User: The target is a core-binding (CB) domain-containing protein from Euryarchaeota.

Target sequence: MIKIIDQFLQELKVNGTEEKTITDYSKFLKNINRLKALEKWEKTDVNKYILEKHNECLTETVKIYKVRLKRFFTWAGKSELVNHLNT

Starting nanobody sequence: QVQLVESGGGLVQPGGSLRLSCAASGFTFNRFYMNWVRQPPGKGLEWVSGIGSLSLIITYADSVEGRFTIIRDNDKKMVYLQMTSLKTEDTAVYYCAREALDLDSDFDYELVVEGQGTQVTVSS

A model of the two together, with the target as the first chain:
């Protein structure tokens, strides 16, 4: 189910987003989609992902992941999954 | 030096059970997503299961979900794969693998498969 990722990336392209940023989102979203289909993510999946990333990564890196999750899920009409994430 | 040592394989009948173990050393084990992958006879590597560094995210291939359980013990630096209701299609060499840290590449099991593996044979 990569269709939603392609739709999001096209949205970024239409709005003039830099190609490197589009590439970064593509890699990130495809990676996390492997963990669970993005259409099926719930707030608990977001929380578990961020908790694990705090264990694995610097705080600054986790902030980048939070920004990406917030932008994607807000675009997808699911801002309730990510509204609680502080960036 | 990174080492991943798989054990616990063997010959079992269909419907049987096995528990695979993976002993890890030479890296900060508790910061890595860990995976089981397998290589069936004459085929390439096939992802089986994964577990996050805190055991909060646990994933399975559709073909094994409900039958296999992945477990990690960060204190002992161990990953396990509890296999039940084994099928002949589960016959393979099983490897544990750590997730690559390079987020700019596809997940690449071949780059992080470092052990000899353990043979599982399911046969009547």
């Amino acid at each position: 189910m990569i269709k939603i990722i392609d739709q999001f990336l096209q949205e970024l392209k239409v709005n003039g987003t830099e190609e490197k940023t589009i590439t970064d989102y593509s890699k990130f979203l495809k990676n996390i989609n492997r963990l669970k289909a993005l259409e099926k993510w719930e707030k608990t999946d977001v929380n578990k992902y961020i908790l694990e990333k705090h264990n694995e990564c610097l705080t600054e890196t986790v902030k980048i992941y939070k920004v990406r999750l917030k932008r994607f899920f807000t675009w997808a009409g699911k801002s309730e999954l990510v509204n609680h994430l502080n960036t | 030096q990174v080492q991943l040592v798989e054990s616990g394989g063997g010959l079992v009948q269909p419907g049987g059970s096995l528990r695979l173990s993976c002993a890890a050393s030479g890296f900060t084990f508790n910061r890595f997503y860990m995976n089981w992958v397998r290589q069936p006879p004459g085929k390439g590597l096939e992802w089986v299961s994964g577990i996050g560094s805190l055991s909060l995210i646990i994933t399975y291939a559709d073909s094994v979900e409900g039958r296999f359980t992945i477990i990690r013990d960060n204190d002992k630096k161990m990953v396990y794969l509890q296999m039940t209701s084994l099928k002949t299609e589960d016959t393979a060499v099983y490897y544990c693998a750590r997730e690559a840290l390079d987020l700019d590449s596809d997940f690449d099991y071949e780059l992080v498969v470092e052990g000899q593996g353990t043979q599982v044979t399911v046969s009547s």

Expert: All structures and changes in binding discussed here are predictions, not measurements.

User: With the starting nanobody as the reference, what do the mutations Y33S and F107Y do?

Expert: This variant is predicted to bind more tightly and becomes the reference. The binder's Y33 only grazes target L35, E52 and E56, whereas S33 hydrogen-bonds to E56. Binder position 107 has no lasting contact before or after. A small hydroxyl side chain plausibly suits the acidic E56, though neither mutation is tested alone.

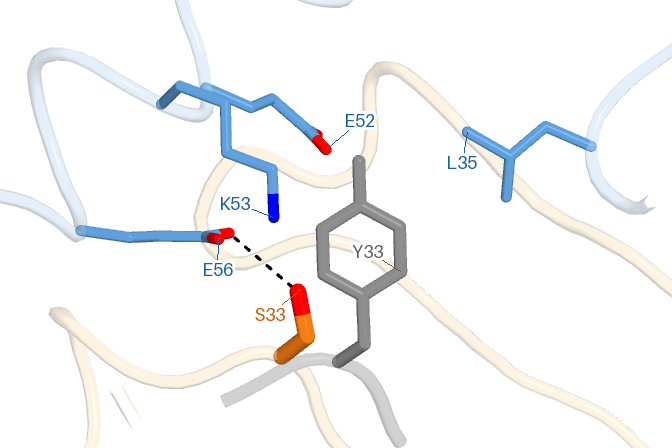
Y33S beside target L35, E52, K53 and E56, with the old side chain gray, the new one orange and target residues blue. The close-ups each come from a single predicted structure, whose polar contacts are dashed; the discussion ignores those that don't recur across predictions.

User: What about S33I, I57F and L103D?

Expert: Predicted binding is much weaker. I33 rests against target E56 but cannot keep serine's hydrogen bond. F57 retains isoleucine's contacts with target L35, K48, Y49 and E52 and also reaches W41 and D45, while D103 gives up a faint touch on target Y65. A broader contact area evidently need not mean a better fit.

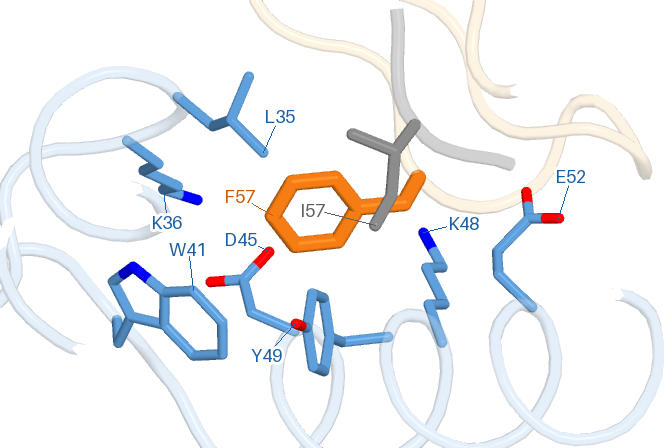
I57F among target L35, W41, D45, K48, Y49 and E52.

User: How do L56F and D104E fare?

Expert: The variant is predicted to bind more weakly. Like the leucine it replaces, F56 lies against target K48, L51 and E52 and makes a backbone hydrogen bond to E52. Neither acid at binder position 104 steadily engages the target, so the contacts do not explain the decline.

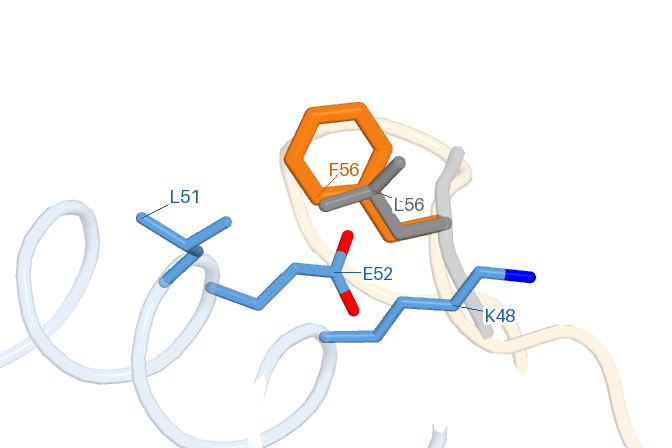
L56F next to target K48, L51 and E52.

User: And S53Y with S55D?

Expert: Much weaker binding is predicted, with no reliable placement of the nanobody. In the reference, binder S53 hydrogen-bonds to target N55 and E56, and the backbone of binder S55 bonds to target E52. Tyrosine may be too large for this snug polar site, and aspartate may be repelled by E52.

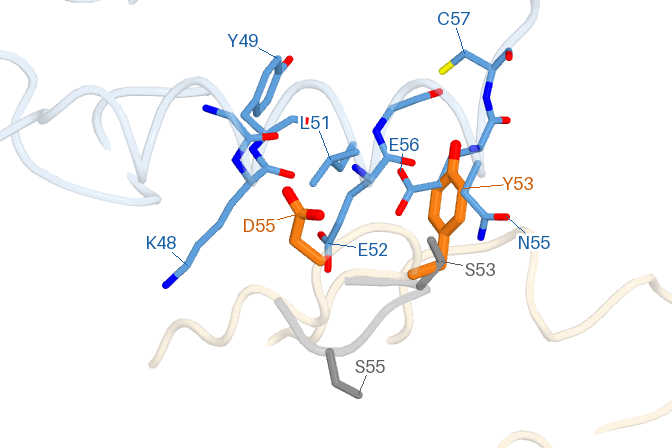
S53Y and S55D overlaid on the reference pose, near target E52, N55 and E56.

User: What happens with N30S, F32L and G52R?

Expert: This variant is expected to bind far more weakly, and its bound arrangement is uncertain. Before the change, the backbone of binder N30 bonds to target N55, while binder F32 skims target E56 and binder G52 skims E52 and E56. Arginine might seem a good partner for those glutamates, but there may be no room for it where glycine sits.

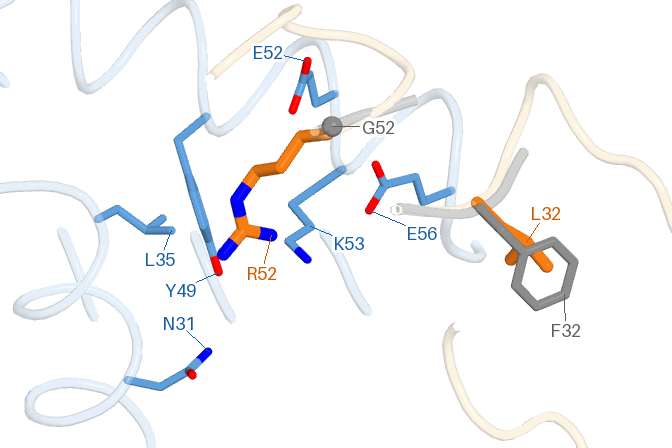
G52R and F32L superimposed on the reference pose, near target L35, Y49, E52 and E56.

User: What do E99Q, D104Q and Y109W do?

Expert: Predicted binding is about the same, so the reference stays. Q99 removes a negative charge near target E56, Q104 brushes target R34, and W109 loses tyrosine's contact with target N31. The nanobody shifts, gaining hydrogen bonds from its R31 and S53 to target N55 and E52, respectively. Gains and losses may cancel.

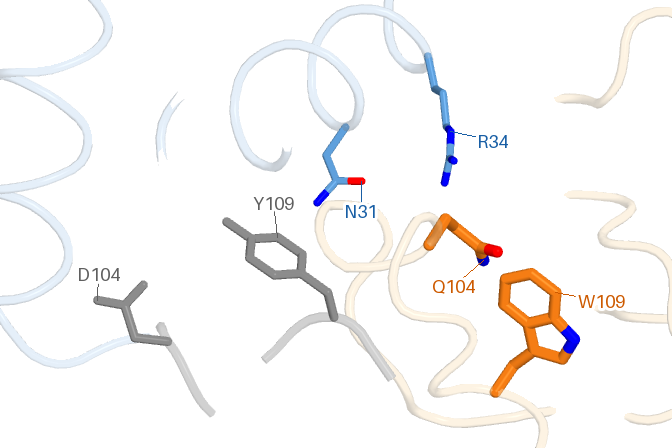
Y109W and D104Q near target N31 and R34, with the old binder overlaid on the new pose.

User: Suppose Y109W comes with L54I instead?

Expert: Binding is predicted to be essentially unchanged, and neither mutation is kept. I54 preserves leucine's contacts with target E52 and N55, including the backbone bond to E52, so either aliphatic shape seems to fit. W109 again loses touch with target N31, suggesting that this contact matters little.

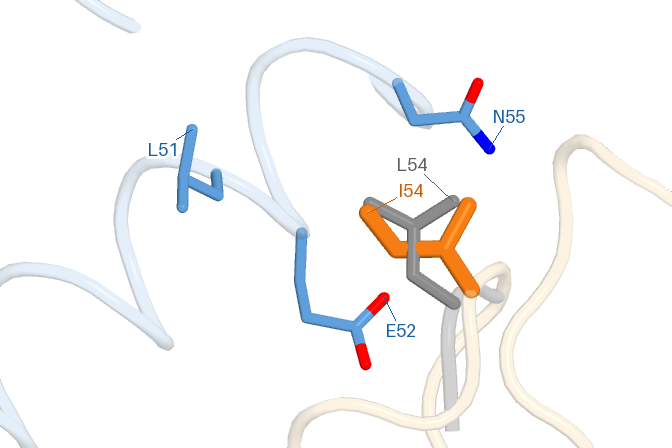
L54I alongside target L51, E52 and N55.

User: How about R31E and S53L?

Expert: The pair is predicted to bind much more weakly, and no dependable complex emerges. Leucine cannot supply serine's side-chain hydrogen bonds to target N55 and E56. Binder R31 lightly touches those same residues, so reversing its charge may add repulsion from E56.

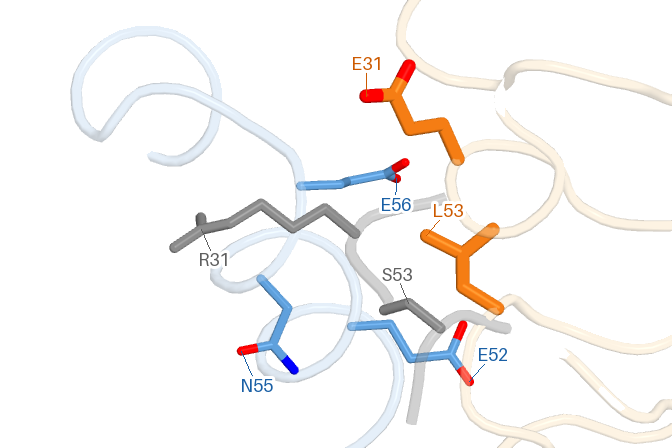
S53L and R31E by target E52, N55 and E56.

User: What comes of F32D, S33K and S53N?

Expert: Weaker binding is predicted. D32 loses a glancing contact with target E56, and K33 trades the hydrogen bond to E56 for a place near the target's like-charged K53. In a shifted pose, binder N53 bonds to target N55 and the E52 backbone but no longer to E56. Letting go of E56 is a plausible cost.

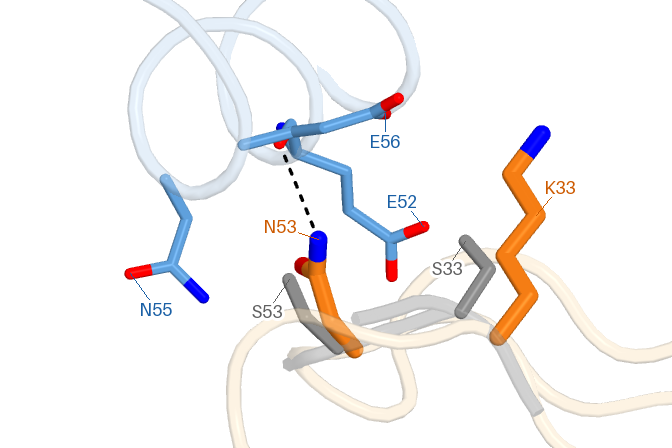
S53N and S33K with target E52, N55 and E56.

User: And L56E together with L103P?

Expert: They are predicted to make binding far weaker. The binder's new glutamate keeps its contacts with target E52, but leucine's packing against target K48 and L51 disappears and the nanobody moves. P103 loses a slight contact with target Y65. Replacing a nonpolar side chain with an acid beside E52 is probably unfavorable.

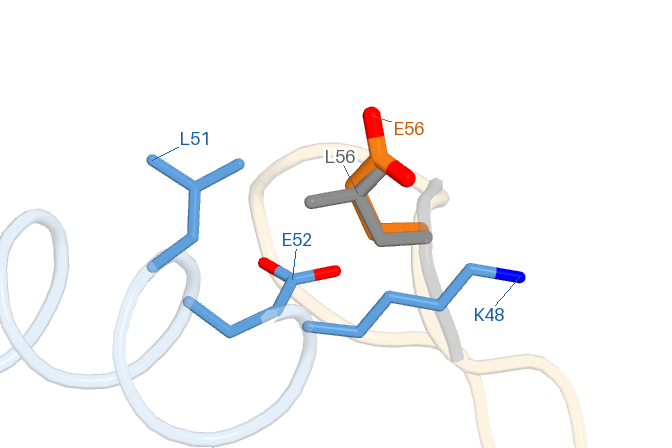
L56E beside target K48, L51 and E52.

User: What about S55G, L103P and Y109F?

Expert: Tighter binding is predicted, making this the new reference. G55 keeps the backbone bond to target E52, so serine's side chain appears dispensable. F109 leaves target N31 to lie against C57 and Y65, while P103 has no stable contact. Binder R31 and S53 also gain hydrogen bonds to target N55 and E52, respectively. The loops may settle better, but no single mutation can take the credit.

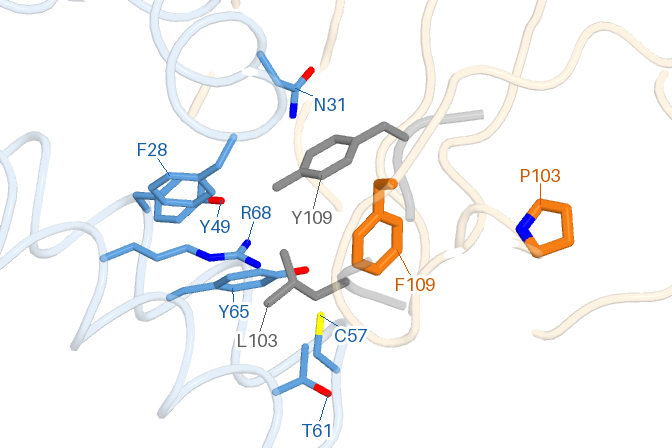
Y109F and L103P near target N31, C57, T61 and Y65.

User: How do S33I and I57F behave on this reference?

Expert: The variant is predicted to bind much more weakly. I33 loses the hydrogen bond to target E56, and F57 spreads onto target K36, W41 and D45. The pose changes, and binder E99 loses a salt bridge to target K53. The pair thus fares badly even without L103D, though their separate effects remain unknown.

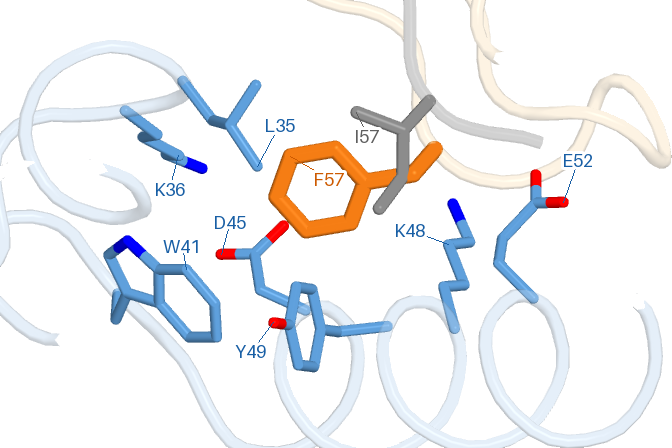
I57F amid target L35, K36, W41, D45, Y49 and E52.

User: What is the effect of S53W and I57Y?

Expert: Computed binding is far weaker, with no trustworthy pose to inspect. In the reference, binder S53 hydrogen-bonds to target E52, N55 and E56, and binder I57 nestles against target L35, K48, Y49 and E52. Large rings could crowd both sites.

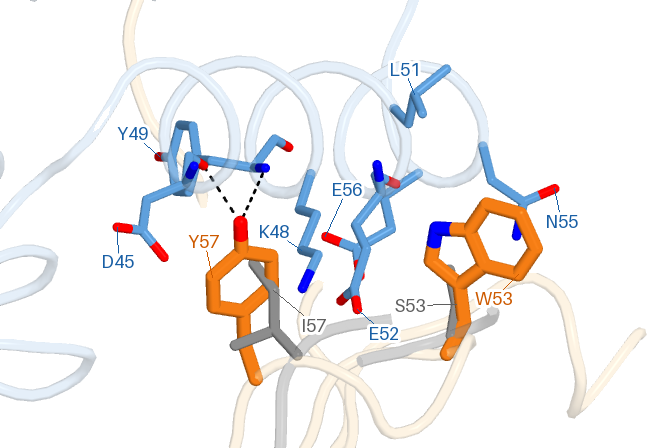
I57Y and S53W near target K48, Y49, E52, N55 and E56.

User: And N30L, G55Y and Y107E?

Expert: This combination is predicted to bind more weakly. Binder L30 and Y55 keep their backbone bonds to target N55 and E52, respectively. In the current reference, binder Y107 rests on target T61 and I64 and bonds through its backbone to Y65, and E107 loses all of this. The nanobody shifts and its D106 pairs with target K27, apparently without making up for the lost aromatic contact.

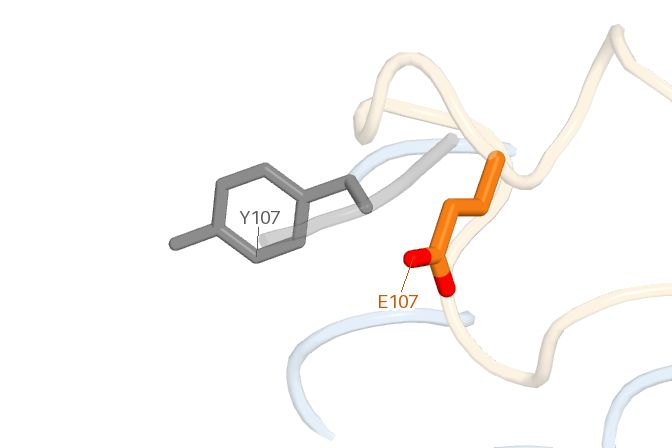
Y107E, with the old binder superimposed on the new pose.

User: What do F32T, F109Y and L111I give?

Expert: They give a variant predicted to bind more tightly, which takes over as the reference. T32 drops a light touch on target E56, the restored Y109 contacts target C57 but not Y65, and I111 just reaches target R34, where leucine has no steady contact. These small differences do not account for the gain.

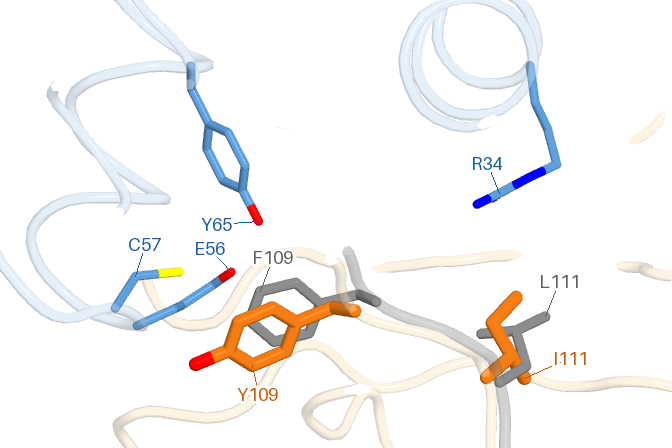
F109Y and L111I with target R34, E56, C57 and Y65.

User: How do S33Y, L54H and D108I compare?

Expert: Binding is expected to be much weaker. Y33 forfeits the hydrogen bond to target E56, and H54 keeps its backbone bond to target E52 but stops packing against it. I108 exchanges a salt bridge with target R68 for contact with K27 and F28, also removing a charge near D24. Binder N30 and S53 lose their bonds to target N55. These losses seem to outweigh new polar contacts elsewhere.

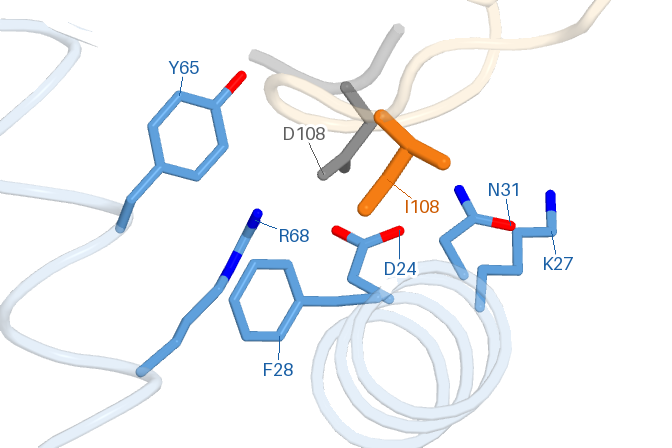
D108I among target D24, K27, F28 and R68.

User: What about N35D, G52K and L56D?

Expert: The prediction is far weaker binding, without a well-defined complex. In the reference, binder N35 only grazes target R34. Lysine may not fit in glycine's place beside target E52 and E56, and aspartate is a poor substitute for leucine against target K48, L51 and E52.

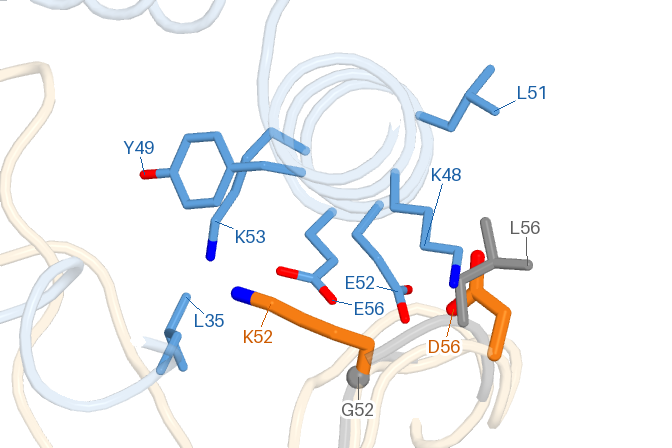
L56D and G52K overlaid on the reference pose, near target K48, L51, E52 and E56.

User: And G52I with I57A?

Expert: This variant is predicted to bind much more weakly. I52 gains packing against target L35 and E52, but A57 keeps only a faint touch on E52, losing the backbone bond and the contacts with L35, K48 and Y49. Binder E99 also loses its salt bridge to target K53. Added bulk at position 52 apparently cannot replace I57.

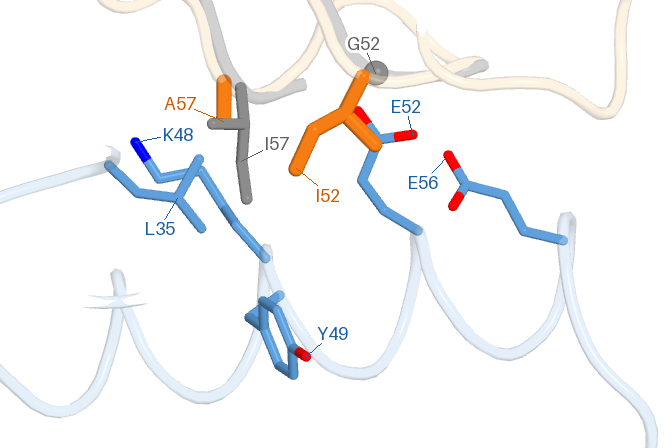
I57A and G52I beside target L35, K48, Y49, E52 and E56.

User: Which design ranks best overall?

Expert: It is the reference established by F32T, F109Y and L111I, which is predicted to bind much more tightly than the starting nanobody. Its net mutations are F32T, Y33S, S55G, L103P, F107Y and L111I.

Its sequence: QVQLVESGGGLVQPGGSLRLSCAASGFTFNRTSMNWVRQPPGKGLEWVSGIGSLGLIITYADSVEGRFTIIRDNDKKMVYLQMTSLKTEDTAVYYCAREALDPDSDYDYEIVVEGQGTQVTVSS

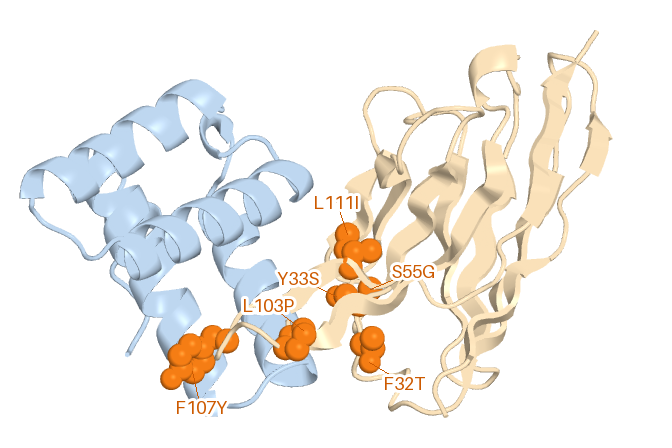
The whole final complex, with the target pale blue, the binder pale orange and side chains that differ from the start as orange spheres.

User: What does this target want from a binder?

Expert: The predictions favor a close fit around the helix bearing target E52, N55 and E56. The backbone of binder residues 53 to 57 hydrogen-bonds to E52, binder N30 and R31 engage N55, and small polar serines at binder positions 33 and 53 bond to E56. Beside them, aliphatic L56 and I57 cover target L35, K48, Y49 and L51. At a second patch, the binder's aromatic Y107 meets target T61, I64 and Y65, its acidic D108 pairs with R68, and tyrosine or phenylalanine at 109 touches C57.

The predictions disfavor bulk at binder positions 33, 52 and 53, acids at 56 and 107, and either a ring or alanine at 57. Because the mutations come in groups, these preferences are inferences, best supported where several variants agree.